Our target is a DUF1292 domain-containing protein from Clostridium. The site is a stretch of strands and neighboring loops, where hydrophobic side chains lie among charged ones.

Here is the target: MGDYKIIQIIPNTKEIYSEYISEENGDFTLPIVCFALVEYDDGSRKVIPMDIDVDGTVGPKGSDFIGITNYKIGKL

And here is our starting antibody Fv: VH: EVQLQESGAELMKPGASVKISCKATGYTYENNIIEWIKQRPGHSLEWIGEIDIDKGDAYYNEKVKGKVTFTADASSNTAYMQLSSLTSEDSAVYYCARFLSGNAYWGQGTTLTVSS VL: DIELTQSPATLSVTPGDSVSLSCRASQSSEWPVHWYQQKSHESPRLLIKYYTMLDSGIPSRFSGSGSGTDFTLSINSVETEDFGVYFCQQPSLNGWTFGGGTKLDIK

A model of the two together, with the target as the first chain:
Amino acid sequence: MGDYKIIQIIPNTKEIYSEYISEENGDFTLPIVCFALVEYDDGSRKVIPMDIDVDGTVGPKGSDFIGITNYKIGKL
Amino acid sequence: EVQLQESGAELMKPGASVKISCKATGYTYENNIIEWIKQRPGHSLEWIGEIDIDKGDAYYNEKVKGKVTFTADASSNTAYMQLSSLTSEDSAVYYCARFLSGNAYWGQGTTLTVSS
Amino acid sequence: DIELTQSPATLSVTPGDSVSLSCRASQSSEWPVHWYQQKSHESPRLLIKYYTMLDSGIPSRFSGSGSGTDFTLSINSVETEDFGVYFCQQPSLNGWTFGGGTKLDIK
């Protein structure tokens, strides 16, 4: 959740997931649907993964993101 | 709990083939991938490849092309690694391993000795 | 594709010393870095997962840090049971990569 703008979208074609761990929500994964080239307010740029939540919401990696993985852990 | 148990030590002659097993217990349905790792004495850990026990899909380190074949038996939840055309360079401890949901599980290791 | 370079290869210390072990990735990624300890004739043991998190049962004298391409395992006040080899590891689409290891020896 930082202020940024999307410059470019790169589709993901691989079975990879964003992994999240917190005391509140436990350990789970979300499918990565694409990568976004983003530009922050200071002009810096980064490629970030974009995942899709169970309700269909697509967004950047959120808080509690700990890395990309190739295994799936269900979220209900 | 997940446990990985490997087959026993092997003493082999050059040119032979050997098959090492890794039986997984305590597994859940969503993730059934086994990693294979080689360690020669005094050397680092070297990833050989992985197999999905349920799907049978195998992926290999480019460096082991033609040396290693993975198979699996889903009904016994067992992964197998076959090494062919053995040479002294294949003498090592071979581990099966799994990393799942922040937990690492390692077999006890299978020592392979290839002696002329 | 990604290489992990650990340094130093061997580190000789006296119990009670504090040490840092380096792991450098050839390129940055969003795949996590983990640390393992291996004692003679044993399977590797997970110490630090996801860069900084202690695995269950690991003493608090161990810590992990770093981001991007530079990662560090630190041991405050080394104890005699800490001697062995330490490996960093990073998964990727192309499988697992291990560093070359750092051997921690008694001086």

HC and LC mark the binder's heavy and light chains, and numbering runs sequentially along each chain. All structures and all verdicts on binding are computed rather than measured. The baseline is our best design so far.

We begin with E to Y at HC position 30 and Y to V at LC position 50. The glutamate, in CDR-H1, hydrogen-bonds to the backbone of target G74. The tyrosine, in CDR-L2, hydrogen-bonds to target E19 and Y71 and lies against E19, I21 and I66. Scoring these swaps suggests much poorer binding. No reliable bound structure emerges, perhaps because valine cannot replace the tyrosine's contacts.

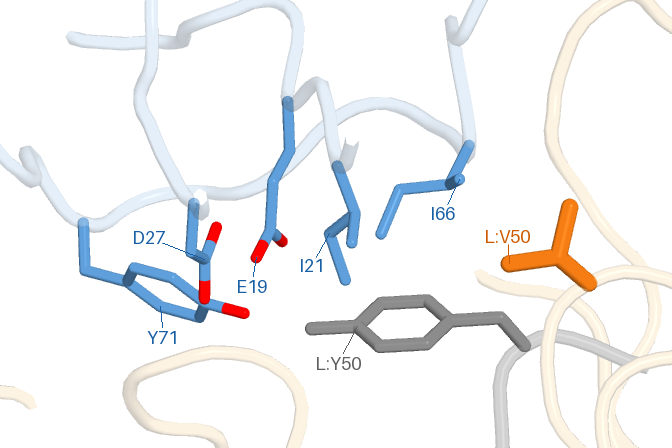
Y to V at LC position 50, old side chain gray and new orange, with target residues including E19, I21 and I66 in blue. Throughout, dashed lines are the polar contacts of just the one model drawn; only those that persist from model to model count as bonds in the text.

Next come K to E at HC position 55, in CDR-H2, and F to L at HC position 99, in CDR-H3. The lysine grazes target E15, and the phenylalanine rests on Y71. With these swaps, the binder likely ranks below the baseline. It shifts, bringing HC L99 against target L76, while HC N31 and L100 lose target Y71. The contacts gained apparently don't compensate.

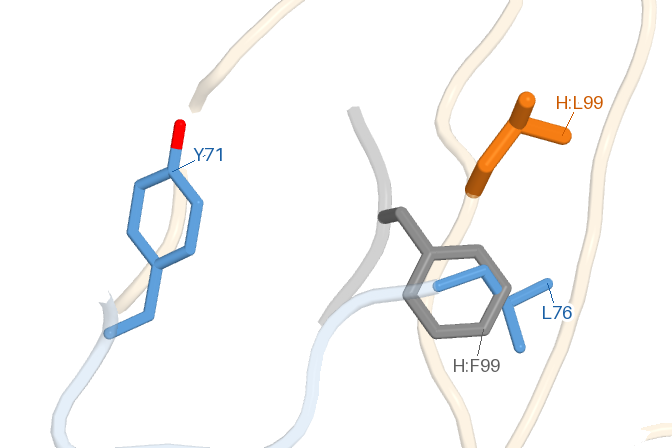
F to L at HC position 99, with target Y71 and L76.

Now take E to T at HC position 30 and E to W at LC position 30. The HC glutamate bonds to target G74. The LC glutamate, in CDR-L1, forms salt bridges with target K46 and K61, touches P49, F65 and I68, and pairs backbones with I68. Scored against the baseline, this variant is predicted to bind better, so both swaps stay.

HC T30 makes no lasting contact. LC W30 keeps the packing and backbone pairing, spreads across target K46, I48 and K61, and hydrogen-bonds to the V47 backbone. This patch probably suits a large ring, since even lysines offer hydrocarbon stems, though neither swap is tested alone.

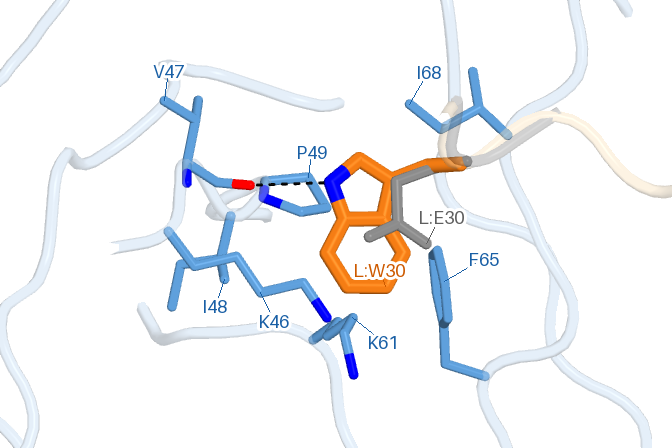
E to W at LC position 30, with target K46, P49, K61 and F65.

In CDR-L2, we try Y to R at LC position 50 and Y to H at LC position 51. The first tyrosine bonds to target E19 and Y71, and the second brushes I66. A note on this pair: predicted binding drops sharply. The binder finds no convincing placement, suggesting that a positive charge near target E19 cannot make up for the tyrosines.

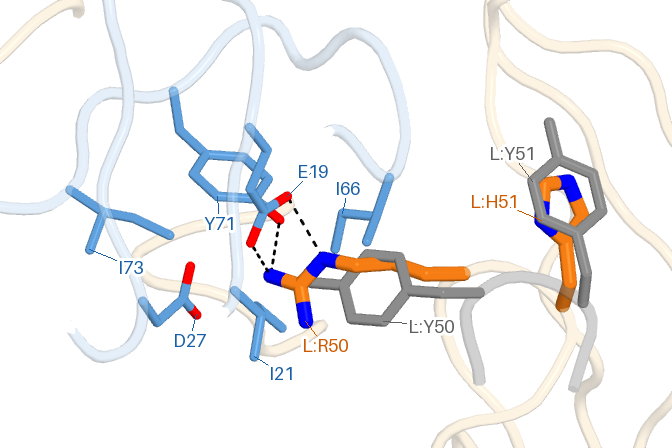
Y to R at LC position 50 and Y to H at 51, with target E19 and I66.

Consider N to F at HC position 31 and S to D at HC position 101. The asparagine touches target Y71 and bonds to the K72 backbone, while the serine hydrogen-bonds to D27. Through these swaps, expected affinity falls steeply, and the complex is uncertain. Phenylalanine's side chain cannot hydrogen-bond, and aspartate may repel target D27.

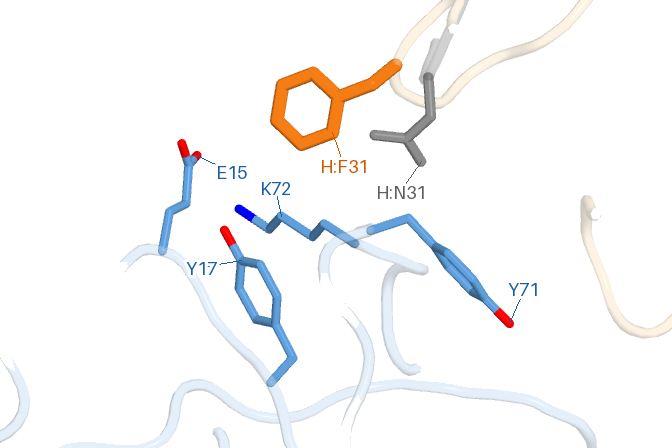
N to F at HC position 31, overlaid on the baseline's pose, with target Y71 and K72.

What about G to E at HC position 102 and Y to F at LC position 50? The glycine skims target D27 and Y71, and the tyrosine bonds to E19 and Y71. Scoring suggests far weaker binding, with no dependable structure. The missing hydroxyl could be responsible, as could another acid near target D27.

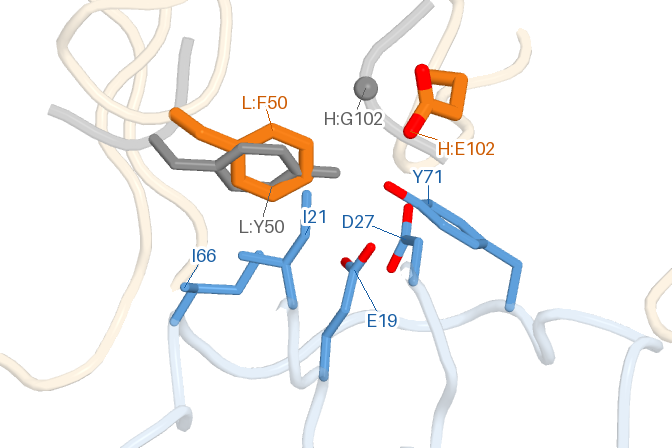
Y to F at LC position 50 and G to E at HC position 102, with target E19 and D27.

This design makes F to V at HC position 99 and W to H at LC position 30. The phenylalanine now only grazes target Y71, while the tryptophan covers the patch around P49. The binder likely ranks below the baseline. HC V99 meets target Y71, but LC H30 loses target K46, V47, I48 and K61. The smaller ring probably covers too little.

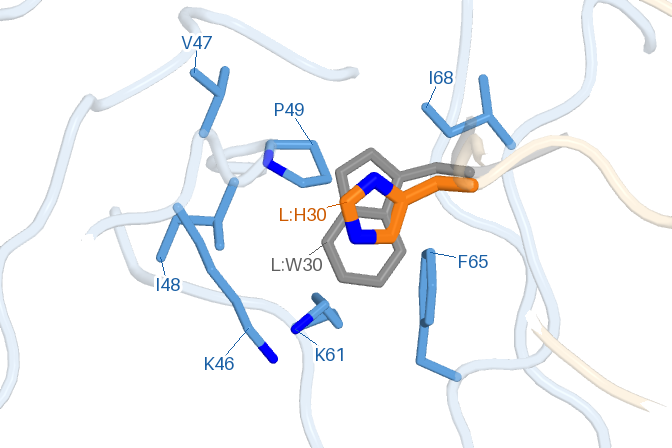
W to H at LC position 30, with target K46, I48, P49 and K61.

Now we pair L to Y at HC position 100 with Y to W at LC position 50. The leucine leans on target Y71, and the tyrosine on E19, I21 and I66. Against the baseline, computed binding is much worse. There is no trustworthy structure, but tryptophan may fit poorly, and it lacks the hydroxyl.

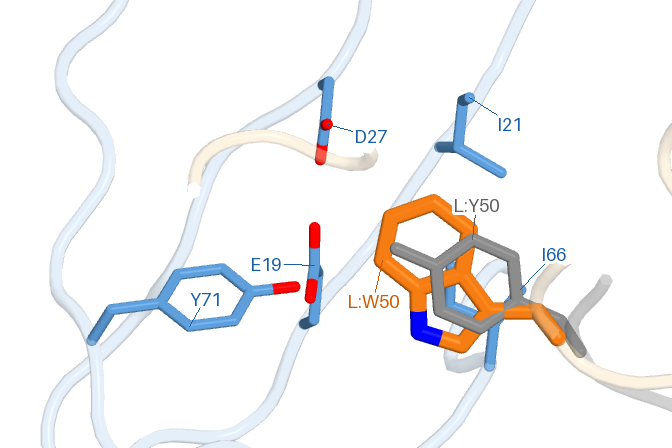
Y to W at LC position 50, with target E19, I21 and I66.

We move to S to F at HC position 101 and Y to F at LC position 51. The serine bonds to target D27, and the tyrosine just reaches I66. Here we note a large fall in predicted binding. The arrangement is unresolved, though a bulky nonpolar ring plausibly suits that aspartate poorly.

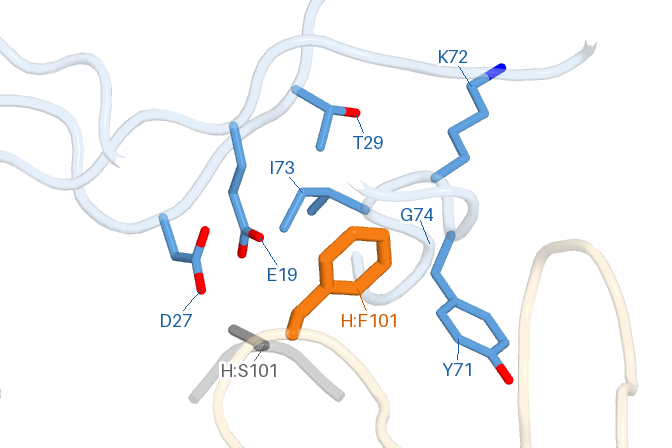
S to F at HC position 101, with target D27, Y71 and I73.

Take N to V at HC position 31 and Y to N at LC position 50. Both old residues contact target Y71, with the asparagine also bonding to K72 and the tyrosine to E19. Through this change, modelled affinity plunges, leaving no clear binding mode. Valine gives up side-chain hydrogen bonding, and asparagine is probably too short to stand in for tyrosine.

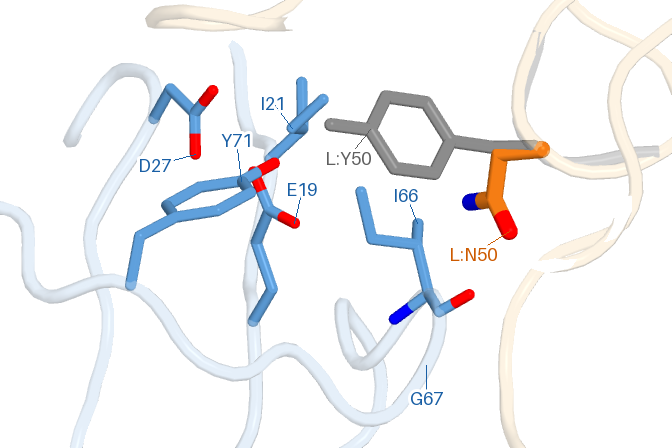
Y to N at LC position 50, overlaid on the baseline's pose, with target E19, I21 and I66.

Within CDR-H3, we make L to F at HC position 100 and S to Y at HC position 101, whose old residues contact target Y71 and D27, respectively. Scoring suggests poorer binding. HC F100 still touches target Y71. HC Y101 lies against target D27 and I73 and makes a backbone hydrogen bond to Y71, but the lost bond to D27 may matter more.

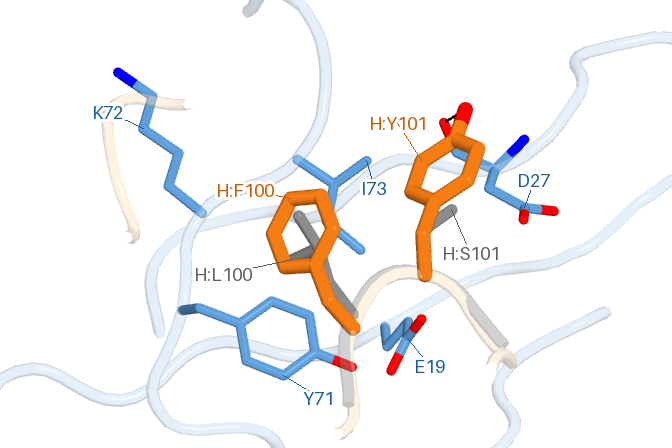
L to F at HC position 100 and S to Y at 101, with target D27, Y71 and I73.

From those same baseline contacts, we try L to Y at HC position 100 and S to I at HC position 101. With this pair, the binder likely ranks lower. HC Y100 keeps target Y71, while HC I101 touches target I73 and bonds through its backbone to Y71. Again, losing the D27 bond is a plausible cost.

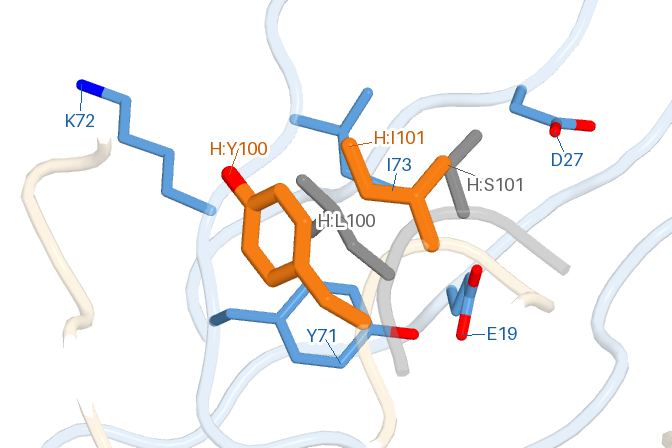
L to Y at HC position 100 and S to I at 101, with target D27, Y71 and I73.

Over in CDR-L3 come P to D at LC position 91 and L to V at LC position 93. The proline has no stable target contact, and the leucine touches target K14 and I16. Scored against the baseline, this design is predicted to bind better, and we keep both swaps.

LC D91 hydrogen-bonds to target N70, and LC V93 retains target K14. Target Y71 loses its bond to LC Y50 but gains HC I33 and E35 as partners, while HC L100 reaches target I73. A closer fit around this loop may explain the gain.

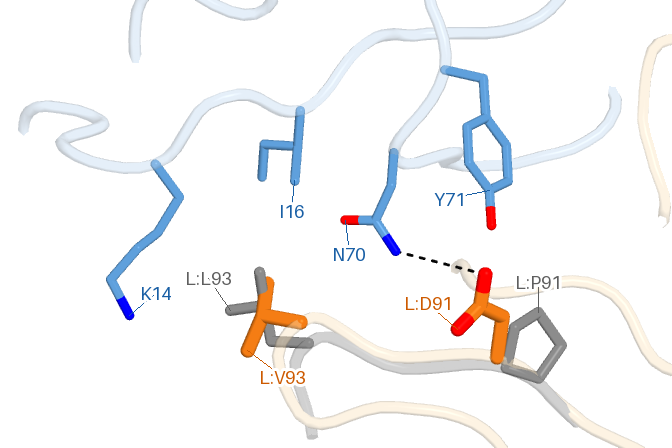
P to D at LC position 91 and L to V at 93, with target K14, I16 and N70.

Next are F to R at HC position 99 and S to F at LC position 92. The phenylalanine brushes target Y71, and the serine's backbone bonds to N70. A note on these swaps: predicted binding goes up, making this the baseline.

HC R99 lies against target Y71, as arginine often does with aromatic rings. LC F92 keeps the backbone bond, with no evident role for its ring. HC L100 loses its packing, but HC T30 and N31 gain bonds to the target backbone, and HC K55 forms a salt bridge with target E15. The benefit may be partly indirect.

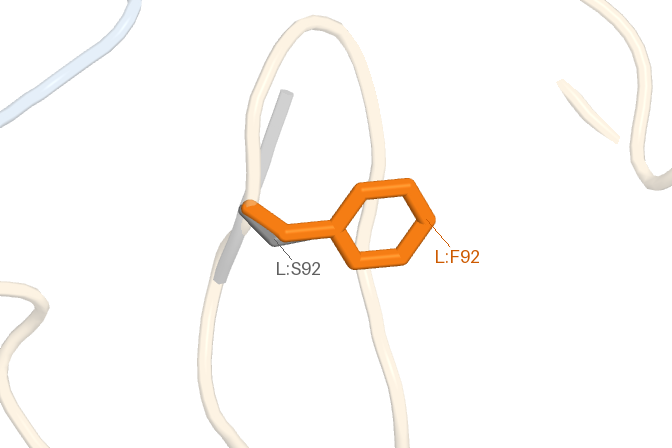
S to F at LC position 92, with no target residue near enough to draw.

Now consider N to T at HC position 31 and V to L at LC position 93. The asparagine touches target Y71 and bonds to the N70 and K72 backbones, while the valine currently touches K14 and I16. Through these swaps, expected affinity falls. HC T31 holds target Y71 and K72 but misses N70, and LC L93 touches only target K14. Either loss could contribute.

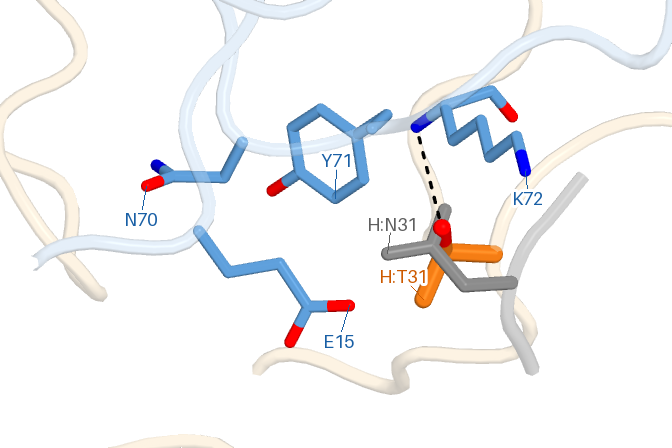
N to T at HC position 31, with target N70, Y71 and K72.

We turn to E to V at HC position 35 and R to M at HC position 99. The glutamate hydrogen-bonds to target Y71, and the arginine rests against it. Scoring suggests far poorer binding. HC V35 scarcely reaches that tyrosine, HC M99 makes no lasting contact, and nearby backbone bonds disappear. The hold on this loop probably loosens, despite new bonds from HC E50 and LC D91.

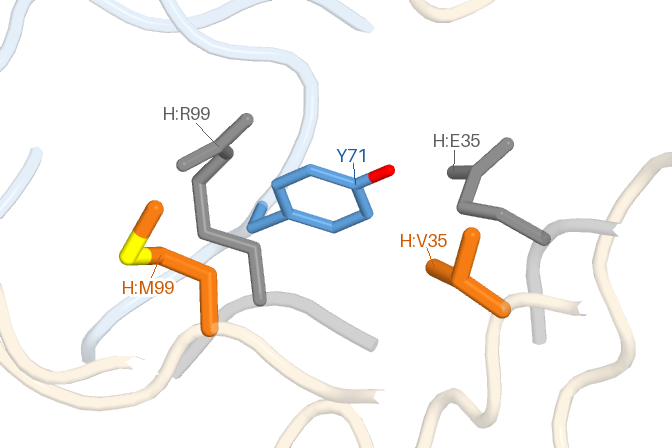
E to V at HC position 35 and R to M at 99, with target Y71.

The best design therefore carries HC T30 and R99 with LC W30, D91, F92 and V93. It is predicted to bind far better than the start, with a confidently modelled interface.

Its sequence is: VH: EVQLQESGAELMKPGASVKISCKATGYTYTNNIIEWIKQRPGHSLEWIGEIDIDKGDAYYNEKVKGKVTFTADASSNTAYMQLSSLTSEDSAVYYCARRLSGNAYWGQGTTLTVSS VL: DIELTQSPATLSVTPGDSVSLSCRASQSSWWPVHWYQQKSHESPRLLIKYYTMLDSGIPSRFSGSGSGTDFTLSINSVETEDFGVYFCQQDFVNGWTFGGGTKLDIK

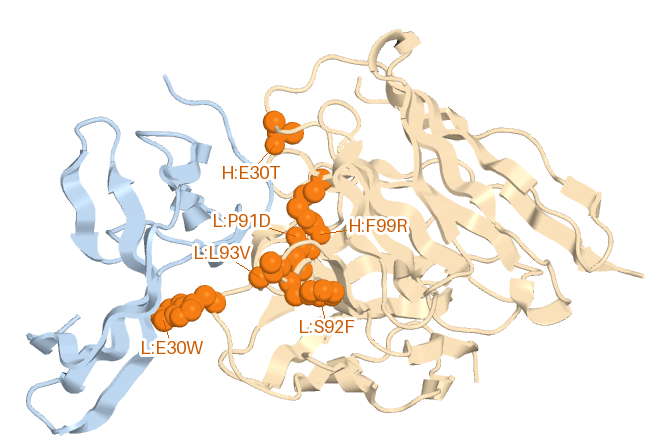
The whole final complex, target pale blue and binder pale orange, with changed side chains as orange spheres.

So what does this target want? Swaps came in pairs, so individual preferences remain inferences. The predictions favor a large aromatic at LC position 30 for the patch around target P49 and F65, with LC W31 packing alongside. They favor tyrosine at LC position 50, offering a hydroxyl to target E19 and a ring to I21 and I66. They also favor surrounding the target loop from N70 to K72 with hydrogen bonds from HC N31, HC E35 and the CDR-L3 backbone, plus packing from HC R99.

Avoid replacing LC Y50, shrinking LC W30, putting bulk or negative charge in place of HC S101, or trading the polar partners of target Y71 for hydrophobic ones. Every design that does so is predicted to bind less well.